Client: My target is large ribosomal subunit protein eL14: MAIIEVGRICVKLSGREAGSKCVIVDIIDNNFVLVTGPKSISGVKRRRVNISHLEPTDKTVEIGKGASDQEVEAKLKEQGLVDFMKEKVKVKIPVI

The starting binder is a nanobody: QVQLQESGGGLVQPGGSLRLSCAASGFTVSNYHMYWVRQAPEKGLEWVSVIFSHSGEKYYADSVKGRFTVSRDNAKNTLYLQMNSLKPEDAAQYYCAKINLLSSHELELVRGQGTQVTVSS

Predicted structure:
Amino acid sequence: MAIIEVGRICVKLSGREAGSKCVIVDIIDNNFVLVTGPKSISGVKRRRVNISHLEPTDKTVEIGKGASDQEVEAKLKEQGLVDFMKEKVKVKIPVI
Amino acid sequence: QVQLQESGGGLVQPGGSLRLSCAASGFTVSNYHMYWVRQAPEKGLEWVSVIFSHSGEKYYADSVKGRFTVSRDNAKNTLYLQMNSLKPEDAAQYYCAKINLLSSHELELVRGQGTQVTVSS
Repeated sequence: MAIIEVGRICVKLSGREAGSKCVIVDIIDNNFVLVTGPKSISGVKRRRVNISHLEPTDKTVEIGKGASDQEVEAKLKEQGLVDFMKEKVKVKIPVI
Repeated sequence: QVQLQESGGGLVQPGGSLRLSCAASGFTVSNYHMYWVRQAPEKGLEWVSVIFSHSGEKYYADSVKGRFTVSRDNAKNTLYLQMNSLKPEDAAQYYCAKINLLSSHELELVRGQGTQVTVSS
């Protein structure tokens, strides 16, 4: 069951980087989280994102709250998740 | 098979309220993160809210926070969006949606035909 938590890998649903993956590094409030790709991995800059604009995946990265982009990158490498993070997600919208 | 049918849209004055419904069949709504999205003319899709599978945690876009409430009735397999204090900028076609992650690089947004919300000044 995919939940919103530090370390959760998510797909961005809106904005210029829709389809790009990011890691939750901090929970700011009920509606906002701090995410990073990091930019060097998935192209997603470290920034605040509204949770309603994210689809959590079943994958997590073992990081602490507030982990730096360098720490996230190191853990993604350790866990073999770099290629997963780099894969852009195509969004299909089937019309009923 | 999977079907979603939105209803409850209409014409309302600014400051008014509407309650949208989304009847689902072919799947159990509580097993999925369920989204409300909207599309106004000449705009892309805007993600409005989500209610999470099982836990029922609710999240909202900034533009609607405090005015809209998502909910579900598991017995009726139905999703709702209560919209209060409506503004002209809320006018749009509203869809309920479910996301399927088909692979590490492909997702599918499953939605119904939508229901139109019009806010006249």

Where does it sit?

Consultant: The structures and binding outcomes here are all predictions, with no measurements behind them. Numbering runs sequentially along each chain, without an antibody scheme.

The nanobody's CDR3 pairs its backbone with the target strand at K90 and K92. In CDR1, Y35 lies against target L13 and hydrogen-bonds to target E55 and the L54 backbone. CDR2 and the nearby framework cover target I4, N30 to F32, and N50 to H53.

Client: What does S104P in CDR3 do?

Consultant: It is predicted to strengthen binding. Serine lies against target F84 and forms hydrogen bonds with K21 and E87, whereas proline only grazes target V89. Elsewhere, binder E57 gains a hydrogen bond and H33 loses one. These contacts don't explain the gain, though proline may stiffen the loop in a useful shape. This becomes the working design.

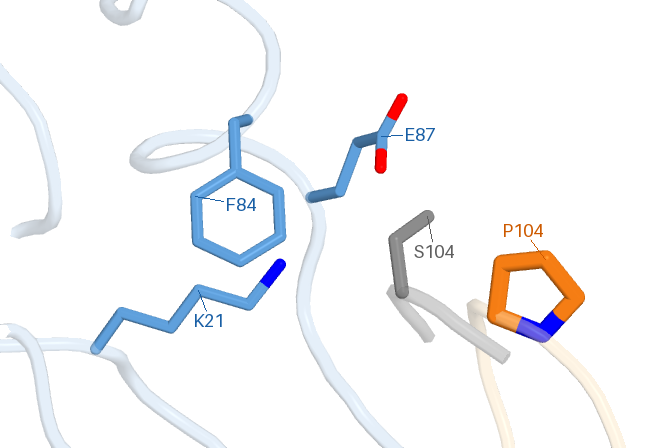
S104P beside target K21, F84 and E87, with the old side chain gray, the new one orange and target residues blue. Each close-up shows one of several predicted models, with close polar atoms joined by dashes; the text counts only contacts that most of the models share.

Client: How about S55R in CDR2?

Consultant: That design ranks far worse. Serine only brushes target M1 and I3, and with arginine there is no reliable model of the complex, so the cause is unclear. The working design keeps serine.

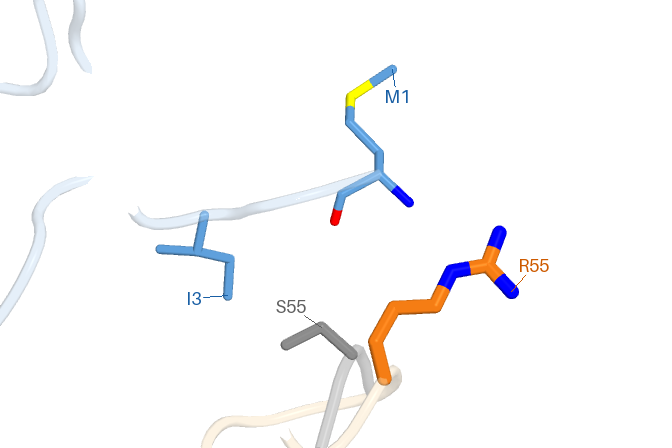
S55R laid onto the earlier design's pose, near target M1 and I3.

Client: And S55R together with I99N in CDR3?

Consultant: Predicted affinity is much lower. In the working design, I99 rests against target E55, but the variant cannot be placed with confidence. S55R alone already gives a large drop, so this says little about asparagine. Neither mutation is kept.

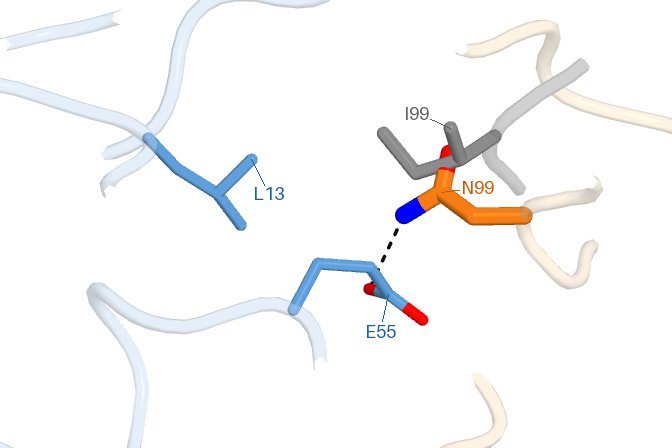
I99N with target L13 and E55.

Client: What about Y35R in CDR1 with L109F in CDR3?

Consultant: The pair is predicted to boost binding greatly. Arginine keeps tyrosine's contacts with target L13 and L54, adds a hydrogen bond to the target S52 backbone, and replaces the hydrogen bond to E55 with a salt bridge. Its positive tip carries several hydrogen-bond donors, which suits an acid flanked by backbone carbonyls.

Phenylalanine retains leucine's contacts with target K92 and I93 and also reaches L13 and V91. This comparison cannot divide the credit. Both mutations enter the working design.

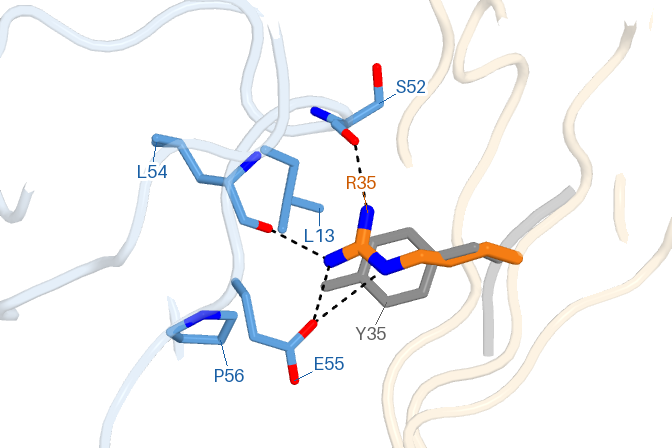
Y35R among target L13, S52, L54, E55 and P56.

Client: What if R35Y restores the tyrosine while F109 stays?

Consultant: The nanobody is predicted to bind much more weakly. Tyrosine still meets target L13, L54 and E55, but the salt bridge and the bond to S52 disappear, as does binder W47's bond to the target L13 backbone. This isolates R35 as a major contributor, probably through its charge and extra hydrogen bonding. It stays.

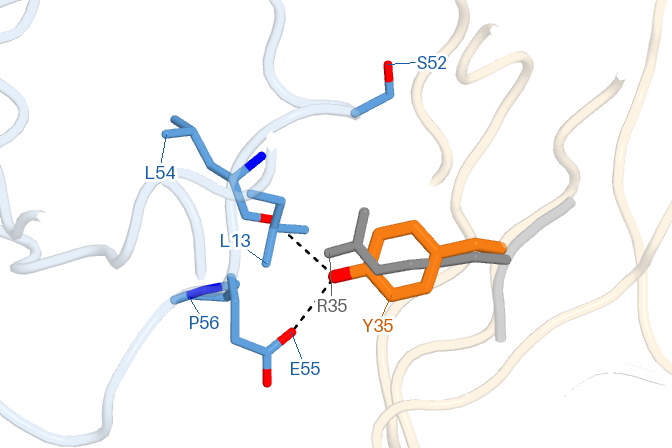
R35Y with target L13, S52, L54 and E55.

Client: How does R35V compare with the working design?

Consultant: It ranks far worse and yields no trustworthy bound structure. Valine is short and nonpolar, so it presumably cannot replace arginine's bonds to target S52, L54 and E55.

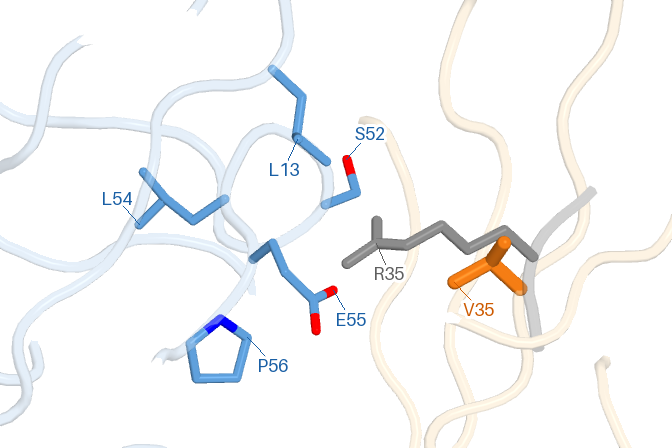
R35V beside target L13, S52, L54 and E55.

Client: Suppose R35V comes with L102W in CDR3?

Consultant: That is predicted to diminish binding sharply. Binder L102 has no consistent target contact in the working design, and the variant's placement is too uncertain to show what tryptophan does. Losing arginine could account for the whole drop. Both mutations are set aside.

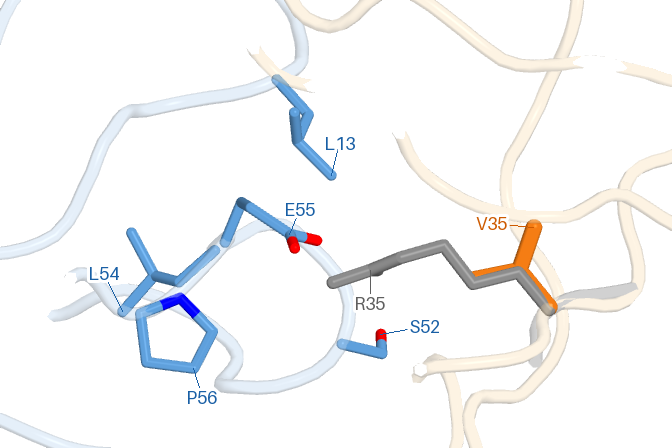
R35V overlaid on the earlier design's pose, with target L13, S52, L54 and E55.

Client: And V29I with R35Y, both in CDR1?

Consultant: Predicted affinity is far lower, and the working design stands. Binder V29 makes no lasting contact with the target, and no dependable complex emerges for the pair. R35Y is costly by itself, so I can't assign isoleucine an effect.

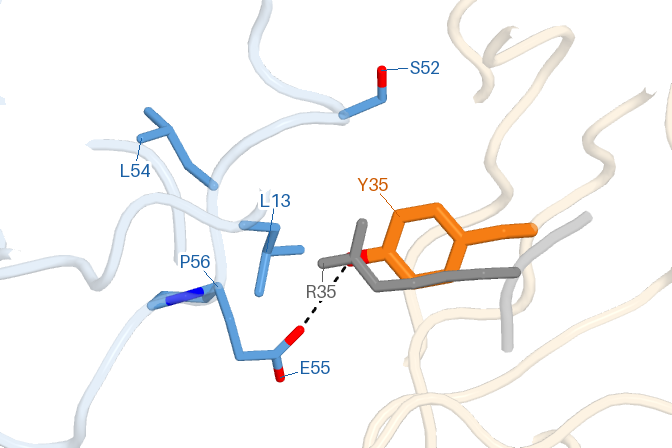
R35Y near target L13, S52, L54 and E55.

Client: What happens with E57Y in CDR2?

Consultant: Predicted binding is about the same. Glutamate only skims target A2, I3 and I4, and tyrosine finds no stable partner. Binder F109 picks up target P94 without an evident benefit. A larger aromatic side chain seems to add little at this edge, so E57 remains.

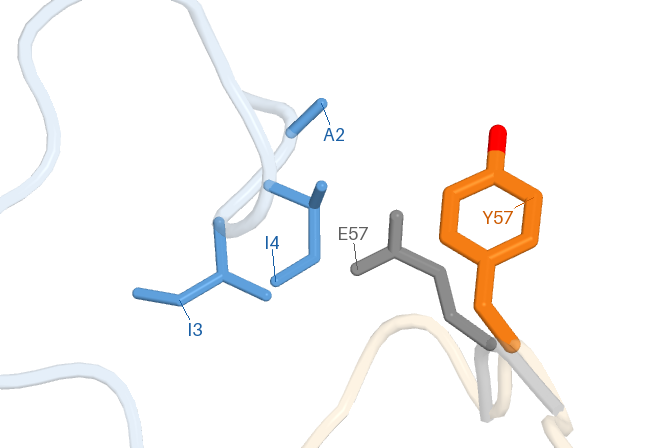
E57Y next to target A2, I3 and I4.

Client: How do S53N and Y59P fare together in CDR2?

Consultant: They are predicted to weaken binding. Y59 spreads over target I4, N30, I51 and S52, while proline reaches only I51. Binder position 53 also loses its faint contact with target I3. The missing aromatic surface is a plausible cause, though the two mutations aren't separated here. Neither carries forward.

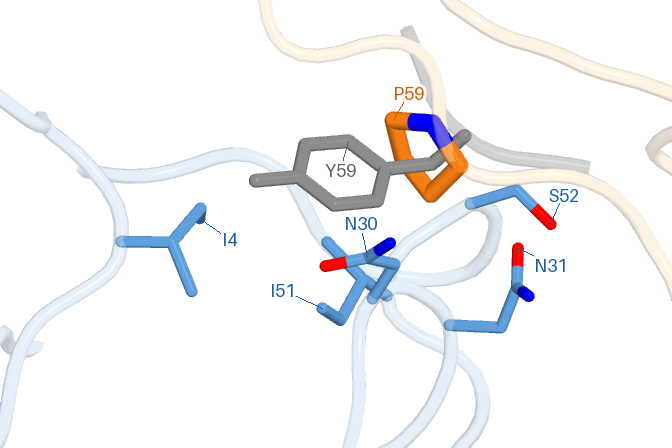
Y59P with target I4, N30, N31, I51 and S52.

Client: And Y59S alone?

Consultant: It ranks far worse. Serine still touches target I51 and hydrogen-bonds to the N30 backbone, but it gives up I4 and S52. Binder R35 and F52 also lose contact with target L13 and I3, respectively. A new hydrogen bond apparently doesn't make up for the ring's broad coverage, and Y59 stays.

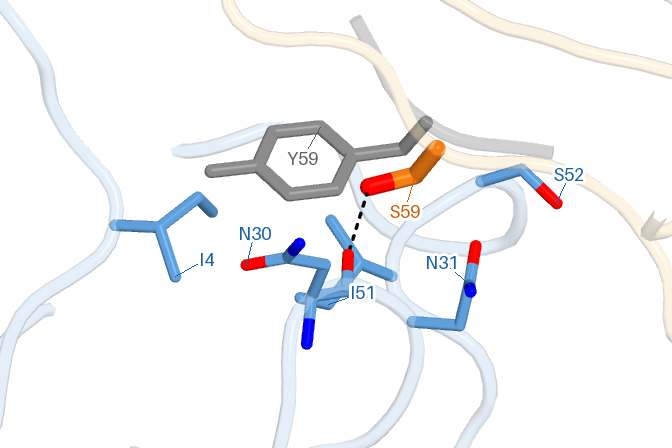
Y59S amid target I4, N30, N31, I51 and S52.

Client: What about S53Y with E57D?

Consultant: This design is predicted to bind more weakly. Tyrosine loses serine's light touch on target I3, and the shorter aspartate grazes only A2, where glutamate also skims I3 and I4. Binder W47 loses its hydrogen bond to target L13. That may contribute, but neither mutation can be singled out, and neither is kept.

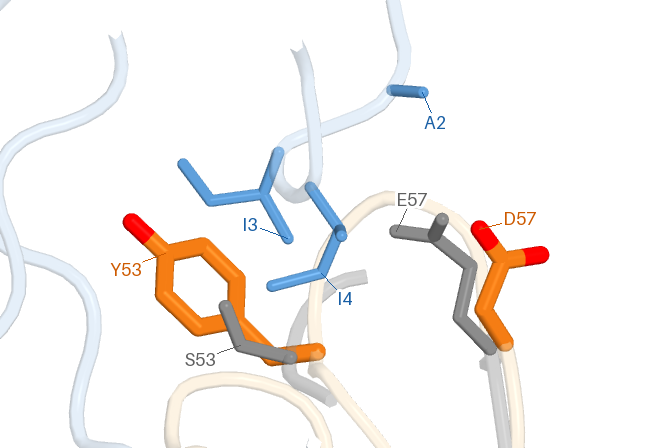
E57D and S53Y near target A2, I3 and I4.

Client: What does I99N do by itself?

Consultant: Predicted affinity is higher. Isoleucine simply rests against target E55, whereas asparagine hydrogen-bonds to it. Binder L107 also gains contact with E55 while losing target V89. A polar amide is probably a better neighbor for that charged group than a hydrocarbon is. N99 joins P104, R35 and F109 in the working design.

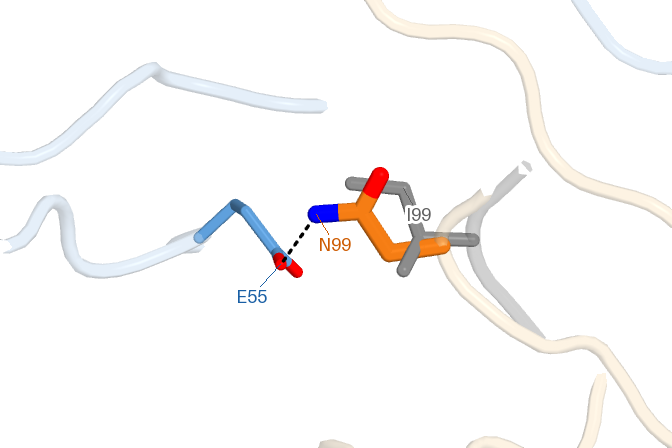
I99N beside target E55.

Client: How about E57P with F109E?

Consultant: Together they are predicted to weaken binding severely, and both are dropped. In the working design, E57 hydrogen-bonds to the target I3 backbone, and F109 lies among target L13, V91 and I93. The variant has no reliable placement. Proline's side chain cannot hydrogen-bond, and glutamate would bring charge into a greasy patch, so either could be responsible.

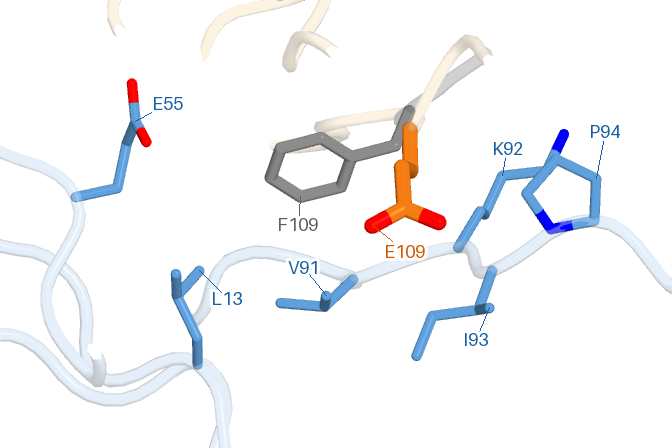
F109E with target L13, V91, K92 and I93.

Client: What does R35Y do now that N99 is present?

Consultant: It ranks far worse, with no convincing bound arrangement. Asparagine apparently cannot stand in for arginine's salt bridge to target E55 and its bonds to the S52 and L54 backbone. R35 is retained.

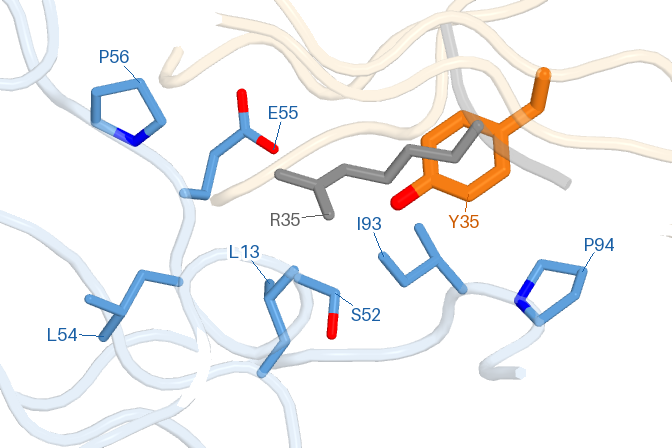
R35Y among target L13, S52, L54, E55 and I93.

Client: And S55R combined with F109L?

Consultant: That design is predicted to bind more tightly. R55 just brushes target M1, where serine brushes I3. Leucine keeps the backbone pairing with target K92 but loses the ring's contacts with L13, V91 and I93. Binder P104 now meets target K21 and F84, and binder F52 regains target I3, while N99 loses its hydrogen bond.

These contacts don't clearly explain the gain or say which mutation supplies it. Since S55R ranks far worse in the earlier background, its effect appears to depend on the rest of the nanobody. Both mutations carry forward.

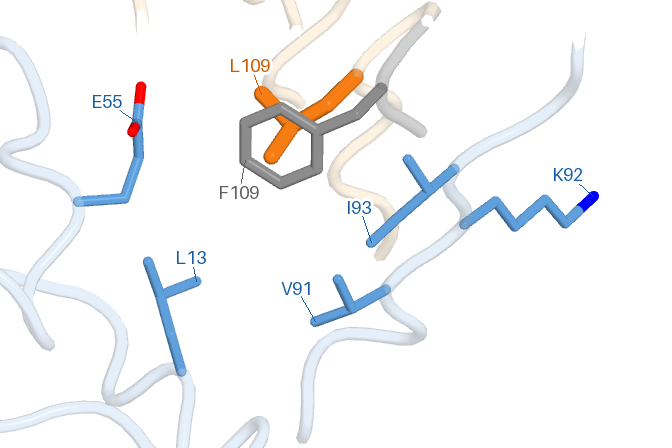
F109L near target L13, E55, V91, K92 and I93.

Client: What about R35Y with N99R?

Consultant: Predicted affinity is much lower, so the working design is unchanged. R35's salt bridge to target E55 is removed, and N99, which only lightly touches that residue, becomes much larger. The complex is too uncertain to read new contacts from, but an arginine at 99 does not appear to substitute for one at 35.

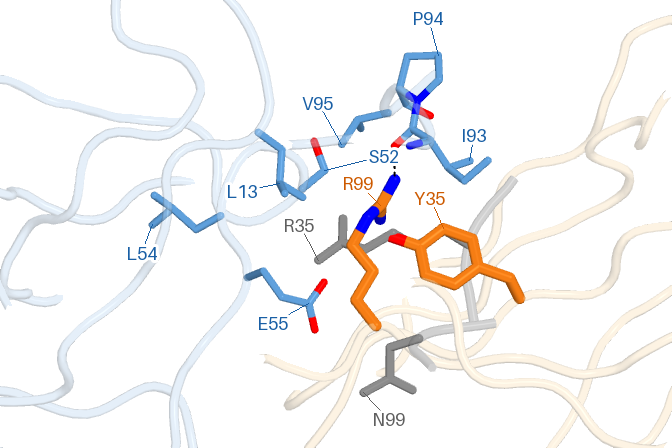
R35Y and N99R with target L13, S52, L54, E55 and I93.

Client: Which design ranks best overall?

Consultant: The one carrying Y35R, S55R, I99N and S104P, with position 109 back to leucine. It ranks far better than the start, and its interface is predicted with confidence.

Its sequence is: QVQLQESGGGLVQPGGSLRLSCAASGFTVSNYHMRWVRQAPEKGLEWVSVIFSHRGEKYYADSVKGRFTVSRDNAKNTLYLQMNSLKPEDAAQYYCAKNNLLSPHELELVRGQGTQVTVSS

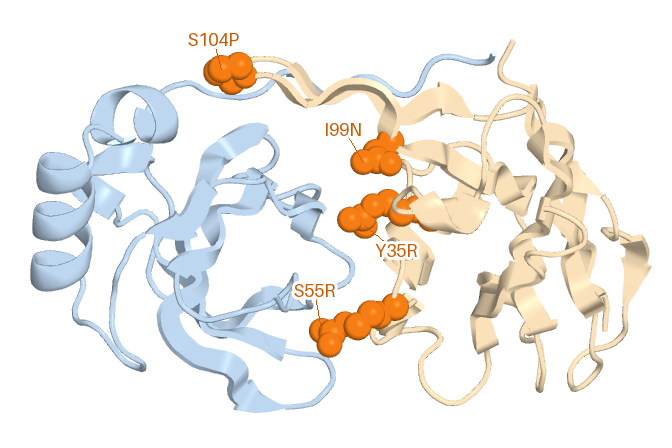
The whole final complex, with the target pale blue, the binder pale orange and side chains that differ from the start as orange spheres.

Client: So what does this target want from a binder?

Consultant: Above all, the predictions favor arginine at binder position 35, pairing with target E55 and bonding to the S52 and L54 backbone. They also favor a broad aromatic side chain at 59, here tyrosine, across target N30, I51 and S52. Asparagine at 99 and proline at 104 each improve the ranking, although N99's hydrogen bond doesn't persist in the best design.

In the modelled interface, binder H105, L107 and L109 pair their backbones with target K90 and K92, while binder W47 and F52 cover nonpolar patches around target L13 and I4. Leucine and phenylalanine at 109 both appear in well-ranked designs, and R55 is supported only alongside the best design's other residues.

The predictions argue against tyrosine or valine at 35 and serine at 59. Proline at 59 and a negative charge at 109 also look worth avoiding, though that evidence comes only from paired mutations.